Mutations in an antibody Fv directed at a DUF4911 domain protein

The starting design is an antibody Fv that sits against a helix and a neighbouring strand of a DUF4911 domain-containing protein from a Bacillota bacterium. All structures and binding effects here are computed from modelled interfaces, and none is measured.

Target: MSKDSNKTLYRGEAEILLSVEMSYVAPLKAFLEAEEGLFFMRVNETDKHVRLLIPREEETRARRFLRDLQKIIPFKIVSVNKSIPLN

Starting design: VH: EVQLLESGGGLVQPGGSLRLSCAASGFSLDWFDMAWVRQAPGKGLEWVSRISDGDGTTHYADSVKGRFTISRDNSKNTLYLQMNSLRAEDTAVYYCAGETMVPDLSSGGKRSLYIFHWGQGTLVTVSS VL: DIQMTQSPSSLSASVGDRVTITCRASQSIGSALAWYQQKPGKAPKLLIYKASSLETGVPSRFSGSGSGTEFSLTISGLQPDDFATYYCQQAYSTPGTFGQGTKVEIK

Predicted starting complex, target first:
Amino acid sequence: MSKDSNKTLYRGEAEILLSVEMSYVAPLKAFLEAEEGLFFMRVNETDKHVRLLIPREEETRARRFLRDLQKIIPFKIVSVNKSIPLN
Amino acid sequence: EVQLLESGGGLVQPGGSLRLSCAASGFSLDWFDMAWVRQAPGKGLEWVSRISDGDGTTHYADSVKGRFTISRDNSKNTLYLQMNSLRAEDTAVYYCAGETMVPDLSSGGKRSLYIFHWGQGTLVTVSS
Amino acid sequence: DIQMTQSPSSLSASVGDRVTITCRASQSIGSALAWYQQKPGKAPKLLIYKASSLETGVPSRFSGSGSGTEFSLTISGLQPDDFATYYCQQAYSTPGTFGQGTKVEIK
């Protein structure tokens, strides 16, 4: 506890970057929003990226959900960053 | 920004050992299959080893099997390659590589792994 | 292991040219093929995955085609930044084997 509390102030979230073709953004968004309280989403329409914020305590659930969703929507996971500093 | 940074390369005699490290930032290793790929001077790319994101299953090229061990420490977000019984033909630049799964719906949903992040490499020279 | 054979080993071209590099797999790999670009002293960079899907940030003059055992990378309107070595890699099975590379040089 003390070492983690002394290093940085974190939001308790992980940031996940997805890459998806524009034709699949709407159905992807619909599935992610239907899982209430799990994903906070921002979409950049110009670069085909979808940025997700998830609670770090929900990481296992989010990972499983995204892996299952990949079976029906052709997106890829490009990065996962668990060290998001507070501002 | 995602960064993979290799270290631990150097000059070693045949039969010696080295451990390579790959520190990741902006990129959580435990979500991705991770690989080592090497390139001998003036030669092409050669896949060396992979560790799977799920169960941690490891795979090795025949040329290194039994001599090299891939591992990772998720708490340090670091990938390792332990290289034992080194030979002259192991001389190469060693790249850390991050792989992402991409489904192919036209092939019945087969999912393949593609290298989408490369480190800058670390040179290993095995010479008497 | 699945062997990947690239052709040609090298080529010389001028800015503005259309160049095509081919890659042959020793067995069918479906569409599980990647193309990488590597400049001297630098790490490889992903250009194309799944045979024809362009990676983010890669110029649209790059295109990939093929399936099964025969694949092509085409550069339409070659630019100075495109003089490099190109590698294909099969992503069908472990080990993910690479072609031997194709060096594209300025004429």
């Amino acid at each position: 506890m003390s070492k983690d509390s002394n290093k940085t102030l974190y939001r308790g979230e992980a940031e996940i970057l997805l890459s998806v073709e524009m034709s699949y953004v709407a159905p992807l968004k619909a599935f992610l929003e239907a899982e209430e309280g799990l994903f906070f989403m921002r979409v950049n329409e110009t670069d085909k990226h979808v940025r997700l914020l998830i609670p770090r305590e929900e990481e296992t659930r989010a990972r499983r959900f995204l892996r299952d969703l990949q079976k029906i929507i052709p997106f890829k996971i490009v990065s996962v960053n668990k060290s998001i500093p507070l501002n | 920004e995602v960064q993979l940074l290799e270290s631990g390369g150097g000059l070693v005699q045949p039969g010696g050992s080295l451990r390579l490290s790959c520190a990741a930032s902006g990129f959580s290793l435990d979500w991705f299959d991770m690989a080592w790929v090497r390139q001998a001077p003036g030669k092409g790319l050669e896949w060396v080893s992979r560790i799977s994101d799920g169960d941690g299953t490891t795979h090795y090229a025949d040329s290194v099997k039994g001599r090299f061990t891939i591992s990772r420490d998720n708490s340090k977000n670091t990938l390792y390659l332990q290289m034992n019984s080194l030979r002259a033909e192991d001389t190469a630049v060693y790249y850390c590589a991050g792989e992402t799964m991409v489904p192919d719906l036209s092939s019945g949903g087969k999912r393949s792994l593609y290298i989408f992040h490369w480190g800058q490499g670390t040179l290993v020279t095995v010479s008497s | 292991d699945i062997q990947m054979t690239q052709s040609p080993s090298s080529l010389s071209a001028s800015v503005g040219d259309r160049v095509t590099i081919t890659c042959r797999a020793s067995q069918s790999i479906g569409s599980a093929l990647a193309w990488y670009q590597q400049k001297p002293g630098k790490a490889p960079k992903l250009l194309i995955y799944k045979a024809s899907s362009l990676e983010t940030g890669v110029p649209s003059r790059f295109s990939g085609s093929g399936s099964g055992t025969e694949f092509s990378l085409t550069i339409s309107g070659l630019q100075p930044d495109d003089f490099a070595t190109y590698y294909c890699q099969q992503a069908y099975s472990t080990p993910g084997t690479f072609g031997q590379g194709t060096k594209v040089e300025i004429k």

Numbering is sequential along each chain. Antibody residues are marked VH or VL, and unmarked residues belong to the target.

In CDR-H1, VH Ser28 pairs its backbone with Val80, and VH Phe32 lies along the strand from Ile77 to Val80. VH Trp31 sits between helix and strand, touching Ile16, Glu59, Arg63, Leu66, Ile77 and Val80. VH Asp30 forms a salt bridge with Lys82, and VH Asp53 in CDR-H2 does so with Arg63 and Arg67. CDR-H3 covers the stretch from Gln70 to Val78, while VL Tyr49 and VL Glu55 meet Lys76. Each step is compared with the reference, the best design up to that point.

In step 1, VH G26R/S28P with VL Y49R probably leaves the Fv binding much less tightly. No reliable pose emerges, so explanations are inferences from the earlier contacts. Proline lacks the amide hydrogen that can serve in backbone pairing with Val80, and arginine at VL 49 would put a positive charge where tyrosine rests against Lys76.

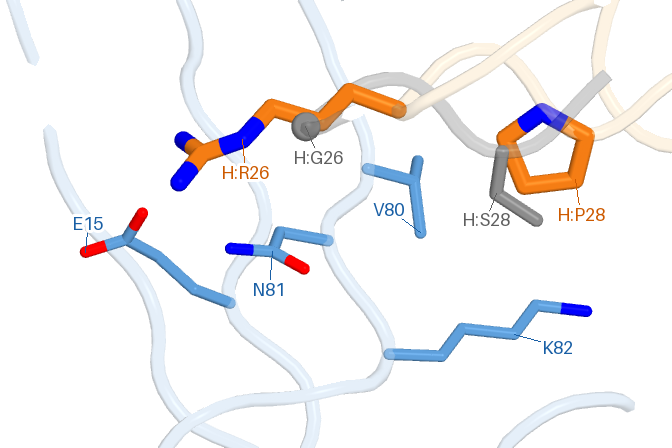
VH S28P and G26R near target Val80, Asn81 and Lys82, with old side chains in gray, new ones in orange and target residues in blue. These views use one predicted model apiece and draw its polar contacts as dashes; the discussion ignores those that don't recur across predictions.

Grafting VH F27I/F32Y onto the starting design in step 2 is predicted to loosen its grip sharply. The model cannot place the variant with confidence. VH Phe27 only grazes the target, but VH Phe32 lies against a largely nonpolar strand, where an added hydroxyl may find no room or partner.

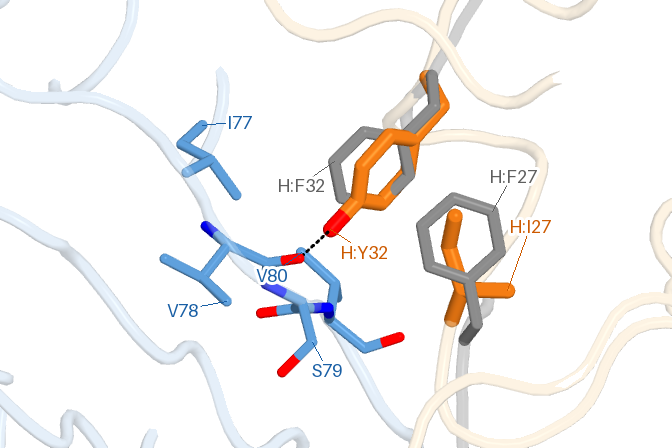
VH F32Y and F27I beside target Ile77 to Val80.

The predicted outcome of step 3, VH M101L/P103I, is improved engagement. In CDR-H3, VH Leu101 loses the hydrogen bond that methionine's backbone made to Gln70. VH Ile103 keeps contact with Gln70 and trades Pro74 for Lys71, while VH Leu105 now reaches Ile73. Replacing proline may let the loop settle its nonpolar side chains against the helix end, though the two mutations are not tested apart. This variant becomes the reference.

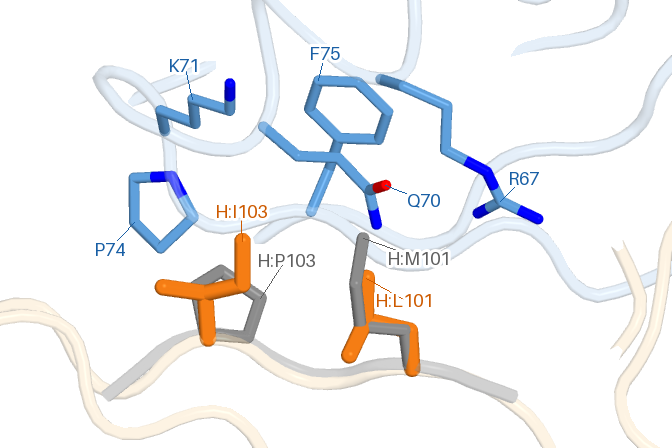
VH P103I and M101L near target Arg67, Gln70, Lys71 and Pro74.

For VH F27V with VL T56H in step 4, the modelled interface is far poorer than that of the reference. No dependable pose results. Both original residues make only glancing contact, so the contacts do not explain the loss, although the ring of VH Phe27 may support CDR-H1 from within.

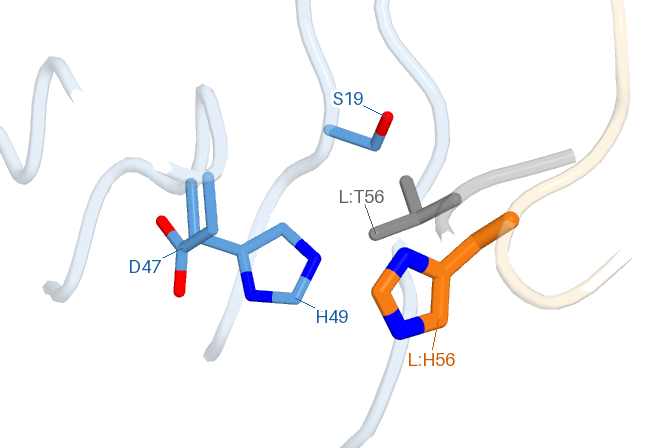
VL T56H near target Ser19, Asp47 and His49.

With VH S28A/T100I/S107D in place in step 5, the Fv is predicted to outbind the reference. VH Ala28 gives up serine's side-chain hydrogen bond but keeps the backbone pairing with Val80, which VH Gly26 and VH Phe27 now join. VH Ile100 exchanges a hydrogen bond to the Ile77 backbone for nonpolar contact with Val78, and VH Asp107 has no stable target contact. The closer fit to the strand plausibly outweighs the lost contacts of VH Phe116 with Val78 and VL Glu55 with Lys76. All three mutations are carried forward.

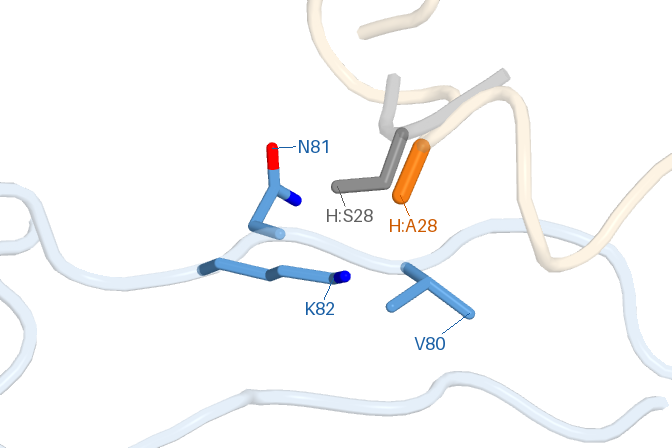
VH S28A beside target Val80, Asn81 and Lys82.

In step 6, VH G26A/A28N probably weakens binding greatly. VH Asn28 keeps the pairing with Val80 and adds a hydrogen bond to the Lys82 backbone, but VH Ala26 loses glycine's bond to Val80. Other contacts return, so the size of the loss is not well explained. The loop may need a backbone shape that glycine adopts most easily.

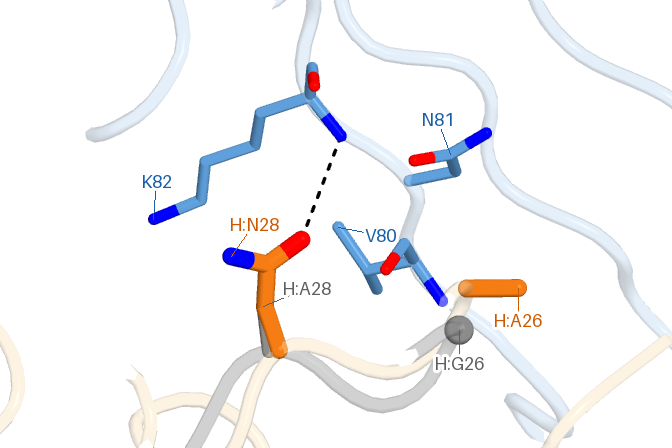
VH A28N and G26A beside target Val80, Asn81 and Lys82.

Introducing VH W31Y/L105E in step 7 loosens the predicted grip severely. The pose becomes uncertain. Tyrosine is unlikely to reproduce both tryptophan's broad packing and its hydrogen bond to Glu59, and glutamate places a charge where VH Leu105 rests on nonpolar Pro74.

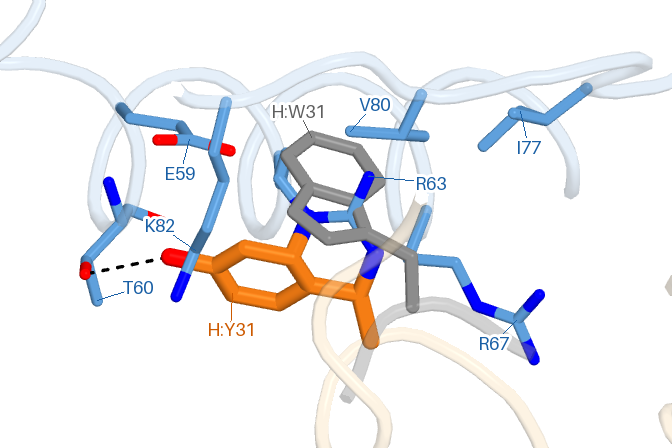
VH W31Y among target Glu59, Arg63, Arg67, Ile77 and Val80.

Step 8, VH F27Y/D30R/I100F, brings a large loss in predicted engagement. No convincing pose is found. VH Asp30 bridges Arg63 and Lys82 in the reference, and arginine would repel both, even though nearby Glu59 is acidic. A ring at VH 100 may also crowd Lys76 and Val78.

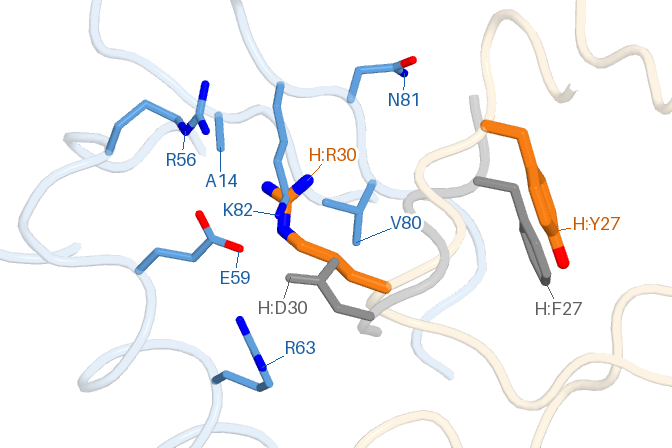
VH D30R and F27Y, laid onto the earlier pose, near target Glu59, Arg63, Val80 and Lys82.

With VH D30N/L105V in step 9, the computed interface is much worse than the reference's. The variant has no settled placement. Asparagine keeps aspartate's size but lacks the charge for salt bridges, and the shorter valine may not reach Pro74.

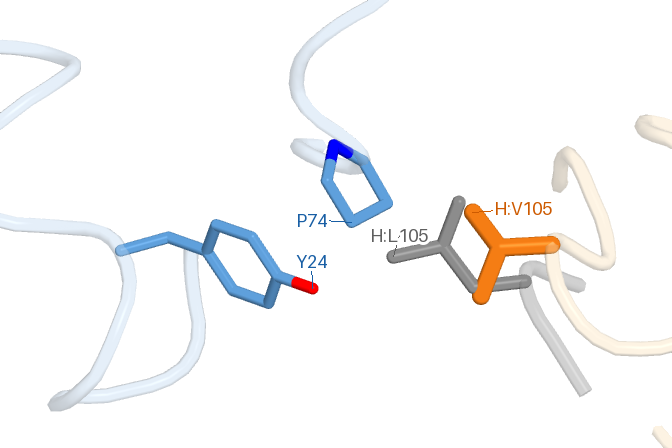
VH L105V, laid onto the earlier pose, near target Tyr24 and Pro74.

Carrying VH D30E/R111I in step 10, the Fv appears in the model to fall far short of the reference. Its pose is unresolved. VH Arg111 in CDR-H3 only brushes Lys71, and glutamate preserves the charge at VH 30. If that position is responsible, length matters as well, perhaps because a longer acid approaches Glu59.

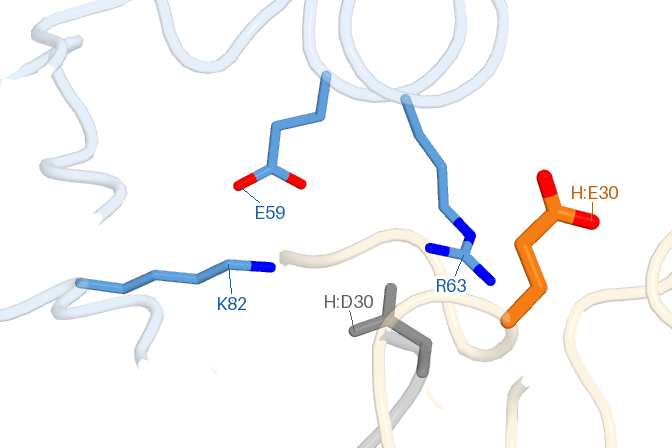
VH D30E near target Glu59, Arg63 and Lys82.

In step 11, VH D53K/L101Q/H117Y probably leaves binding far weaker. No trustworthy pose is obtained. VH Leu101 and VH His117 have little target contact to lose, so the likeliest cause is the charge reversal at VH 53, which would turn a salt bridge with Arg67 into repulsion.

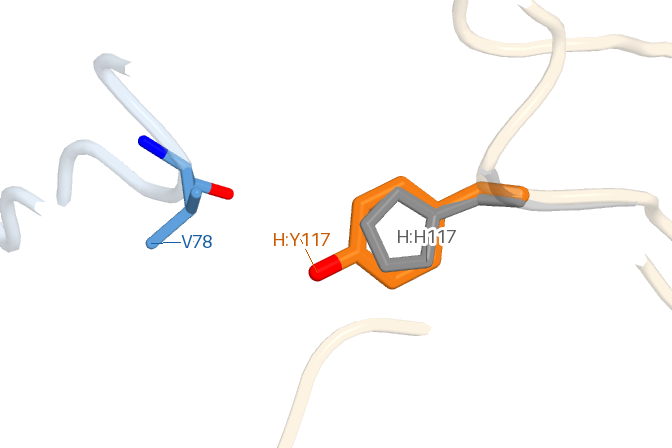
VH H117Y, laid onto the earlier pose, beside target Val78.

Adding VH D30V/F116L in step 12 is expected to loosen the grip substantially. VH Val30 cannot form the salt bridges with Arg63 and Lys82, and VH Gly26 and VH Phe27 lose their pairing with Val80. In CDR-H3, VH Leu116 contacts Val78 where phenylalanine met Lys76, and VH Ile100 loses Val78. The acid may help hold CDR-H1 against the strand.

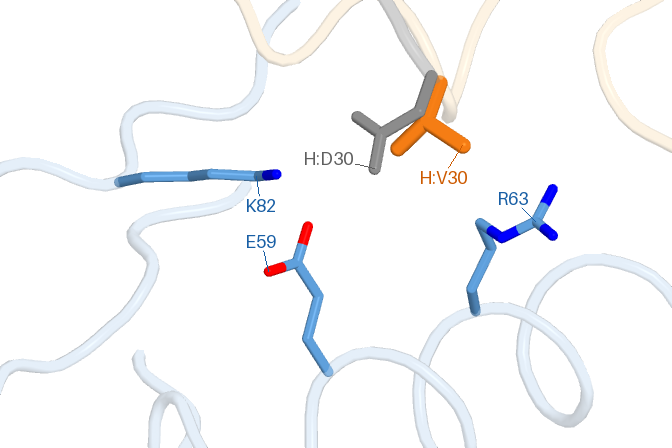
VH D30V near target Glu59, Arg63 and Lys82.

The computed result of step 13, VH G26W/I100L/L101R, is a loss of engagement. VH Trp26 rests on Asn81 but loses the backbone bond to Val80, and VH Leu100 no longer packs against Lys76 and Val78. VH Arg101 lies against Arg67, where like charges probably add a penalty.

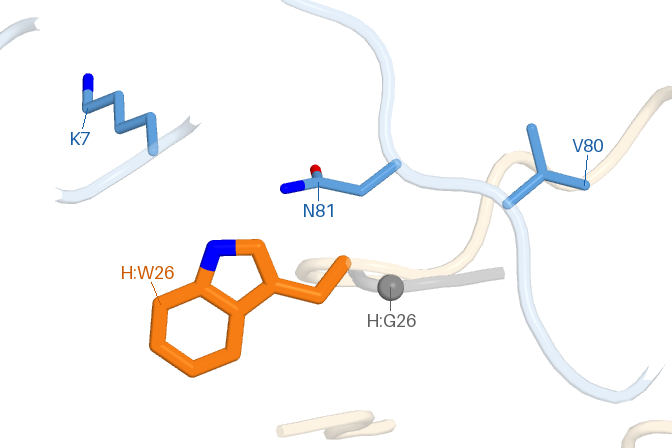
VH G26W near target Lys7, Val80 and Asn81.

For VH D30S/L105F/F116L in step 14, the predicted interface is far inferior to the reference's. The model gives no firm pose. Serine cannot replace the salt bridges of VH Asp30, and phenylalanine may be too bulky for leucine's place beside Pro74.

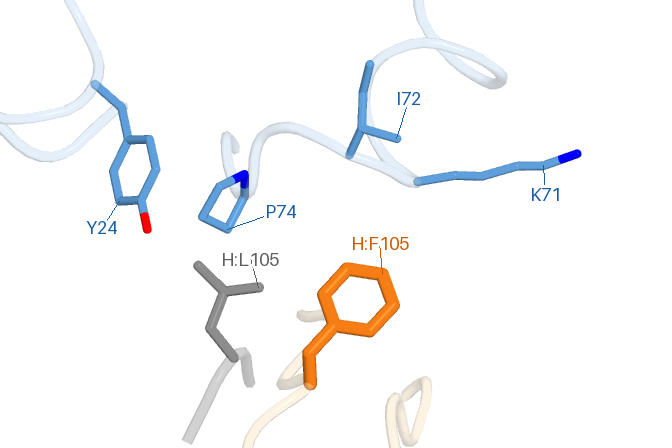
VH L105F, laid onto the earlier pose, near target Tyr24, Lys71, Ile72 and Pro74.

With VH D30P/L101F in step 15, the Fv is predicted to underperform the reference badly. Its placement is doubtful. VH Leu101 is peripheral, whereas proline at VH 30 removes the charge and constrains the backbone next to VH Trp31.

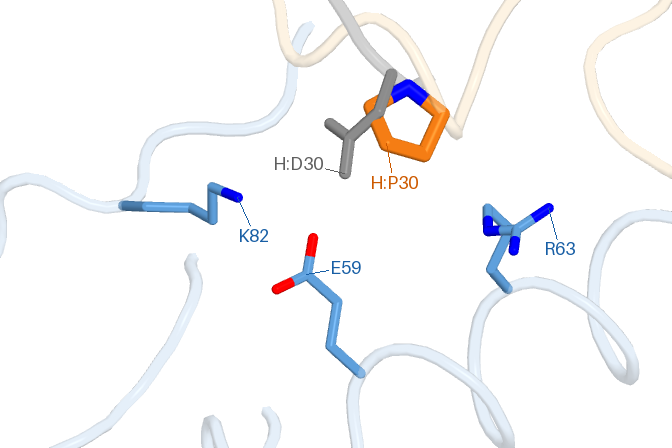
VH D30P near target Glu59, Arg63 and Lys82.

In step 16, VH G26Y/W31N/F116Q probably makes binding much looser. No clear pose remains. Small, polar asparagine would leave much of tryptophan's space between helix and strand empty, while the other mutations remove the glycine by Val80 and the ring against Lys76.

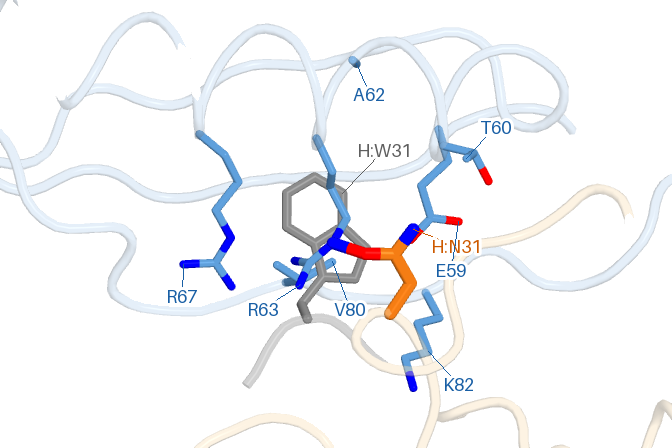
VH W31N among target Glu59, Arg63, Arg67 and Val80.

Placing VH D30S/L105F on the reference in step 17 greatly weakens its predicted grip. The pose is again unreliable. This is step 14 without VH F116L, so the pair alone suffices for a large loss, although its members' shares remain unknown.

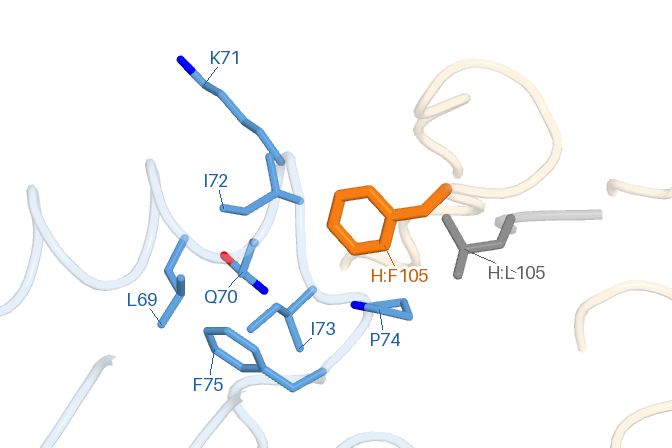
VH L105F, laid onto the earlier pose, near target Lys71, Ile72, Ile73 and Pro74.

The modelled outcome of step 18, VH D53E/F116L, is better engagement. VH Glu53 keeps the salt bridge with Arg67, and VH Leu116 packs on Val78 instead of Lys76, a natural match of aliphatic side chains. VH Phe27 gains contact with Ser79, VH Leu105 with Lys71, and VH His117 hydrogen-bonds to the Val78 backbone. VH Gly26 loses its bond to Val80, so that bond seems dispensable. Neither mutation can be credited alone, but the presence of VH F116L here points to VH D30V as the liability in step 12. Both mutations are kept.

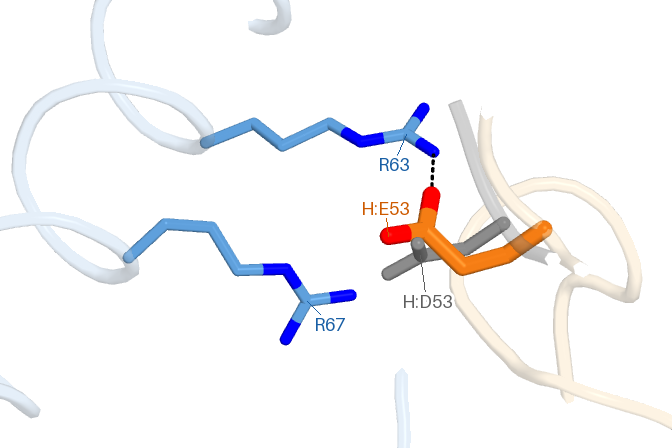
VH D53E beside target Arg63 and Arg67.

The best design overall is that of step 18, carrying VH S28A/D53E/T100I/M101L/P103I/S107D/F116L and an unchanged VL. It is predicted to bind far better than the start, with a confidently modelled interface.

Final design: VH: EVQLLESGGGLVQPGGSLRLSCAASGFALDWFDMAWVRQAPGKGLEWVSRISEGDGTTHYADSVKGRFTISRDNSKNTLYLQMNSLRAEDTAVYYCAGEILVIDLSDGGKRSLYILHWGQGTLVTVSS VL: DIQMTQSPSSLSASVGDRVTITCRASQSIGSALAWYQQKPGKAPKLLIYKASSLETGVPSRFSGSGSGTEFSLTISGLQPDDFATYYCQQAYSTPGTFGQGTKVEIK

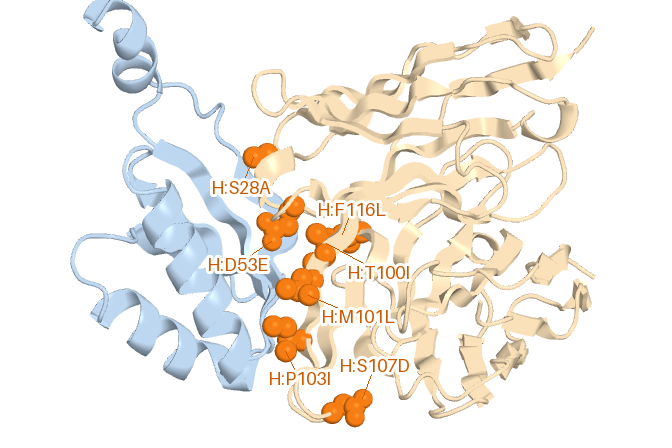
The final complex, with the target in pale blue, the Fv in pale orange and side chains that differ from the start as orange spheres.

For this target, the predictions favor a CDR-H1 that pairs its backbone with Val80, with glycine at VH 26, phenylalanine at VH 27 and a small residue at VH 28. VH Trp31 between helix and strand and VH Phe32 along the strand supply broad aromatic packing. The basic surface calls for acids: aspartate at VH 30 for Lys82, glutamate or aspartate at VH 53 for Arg67, and VL Glu55 beside VL Tyr49 for Lys76. In CDR-H3, aliphatic side chains are favored at VH 100, 102 and 116 over Lys76 and Val78, and at VH 103 and 105 over Gln70 to Pro74. The predictions disfavor positive charges facing Arg63, Arg67, Lys76 or Lys82, proline within CDR-H1, a smaller ring or polar residue at VH 31, and every replacement tried for VH Asp30, even glutamate. Because mutations always come in groups, these preferences are inferred from combinations.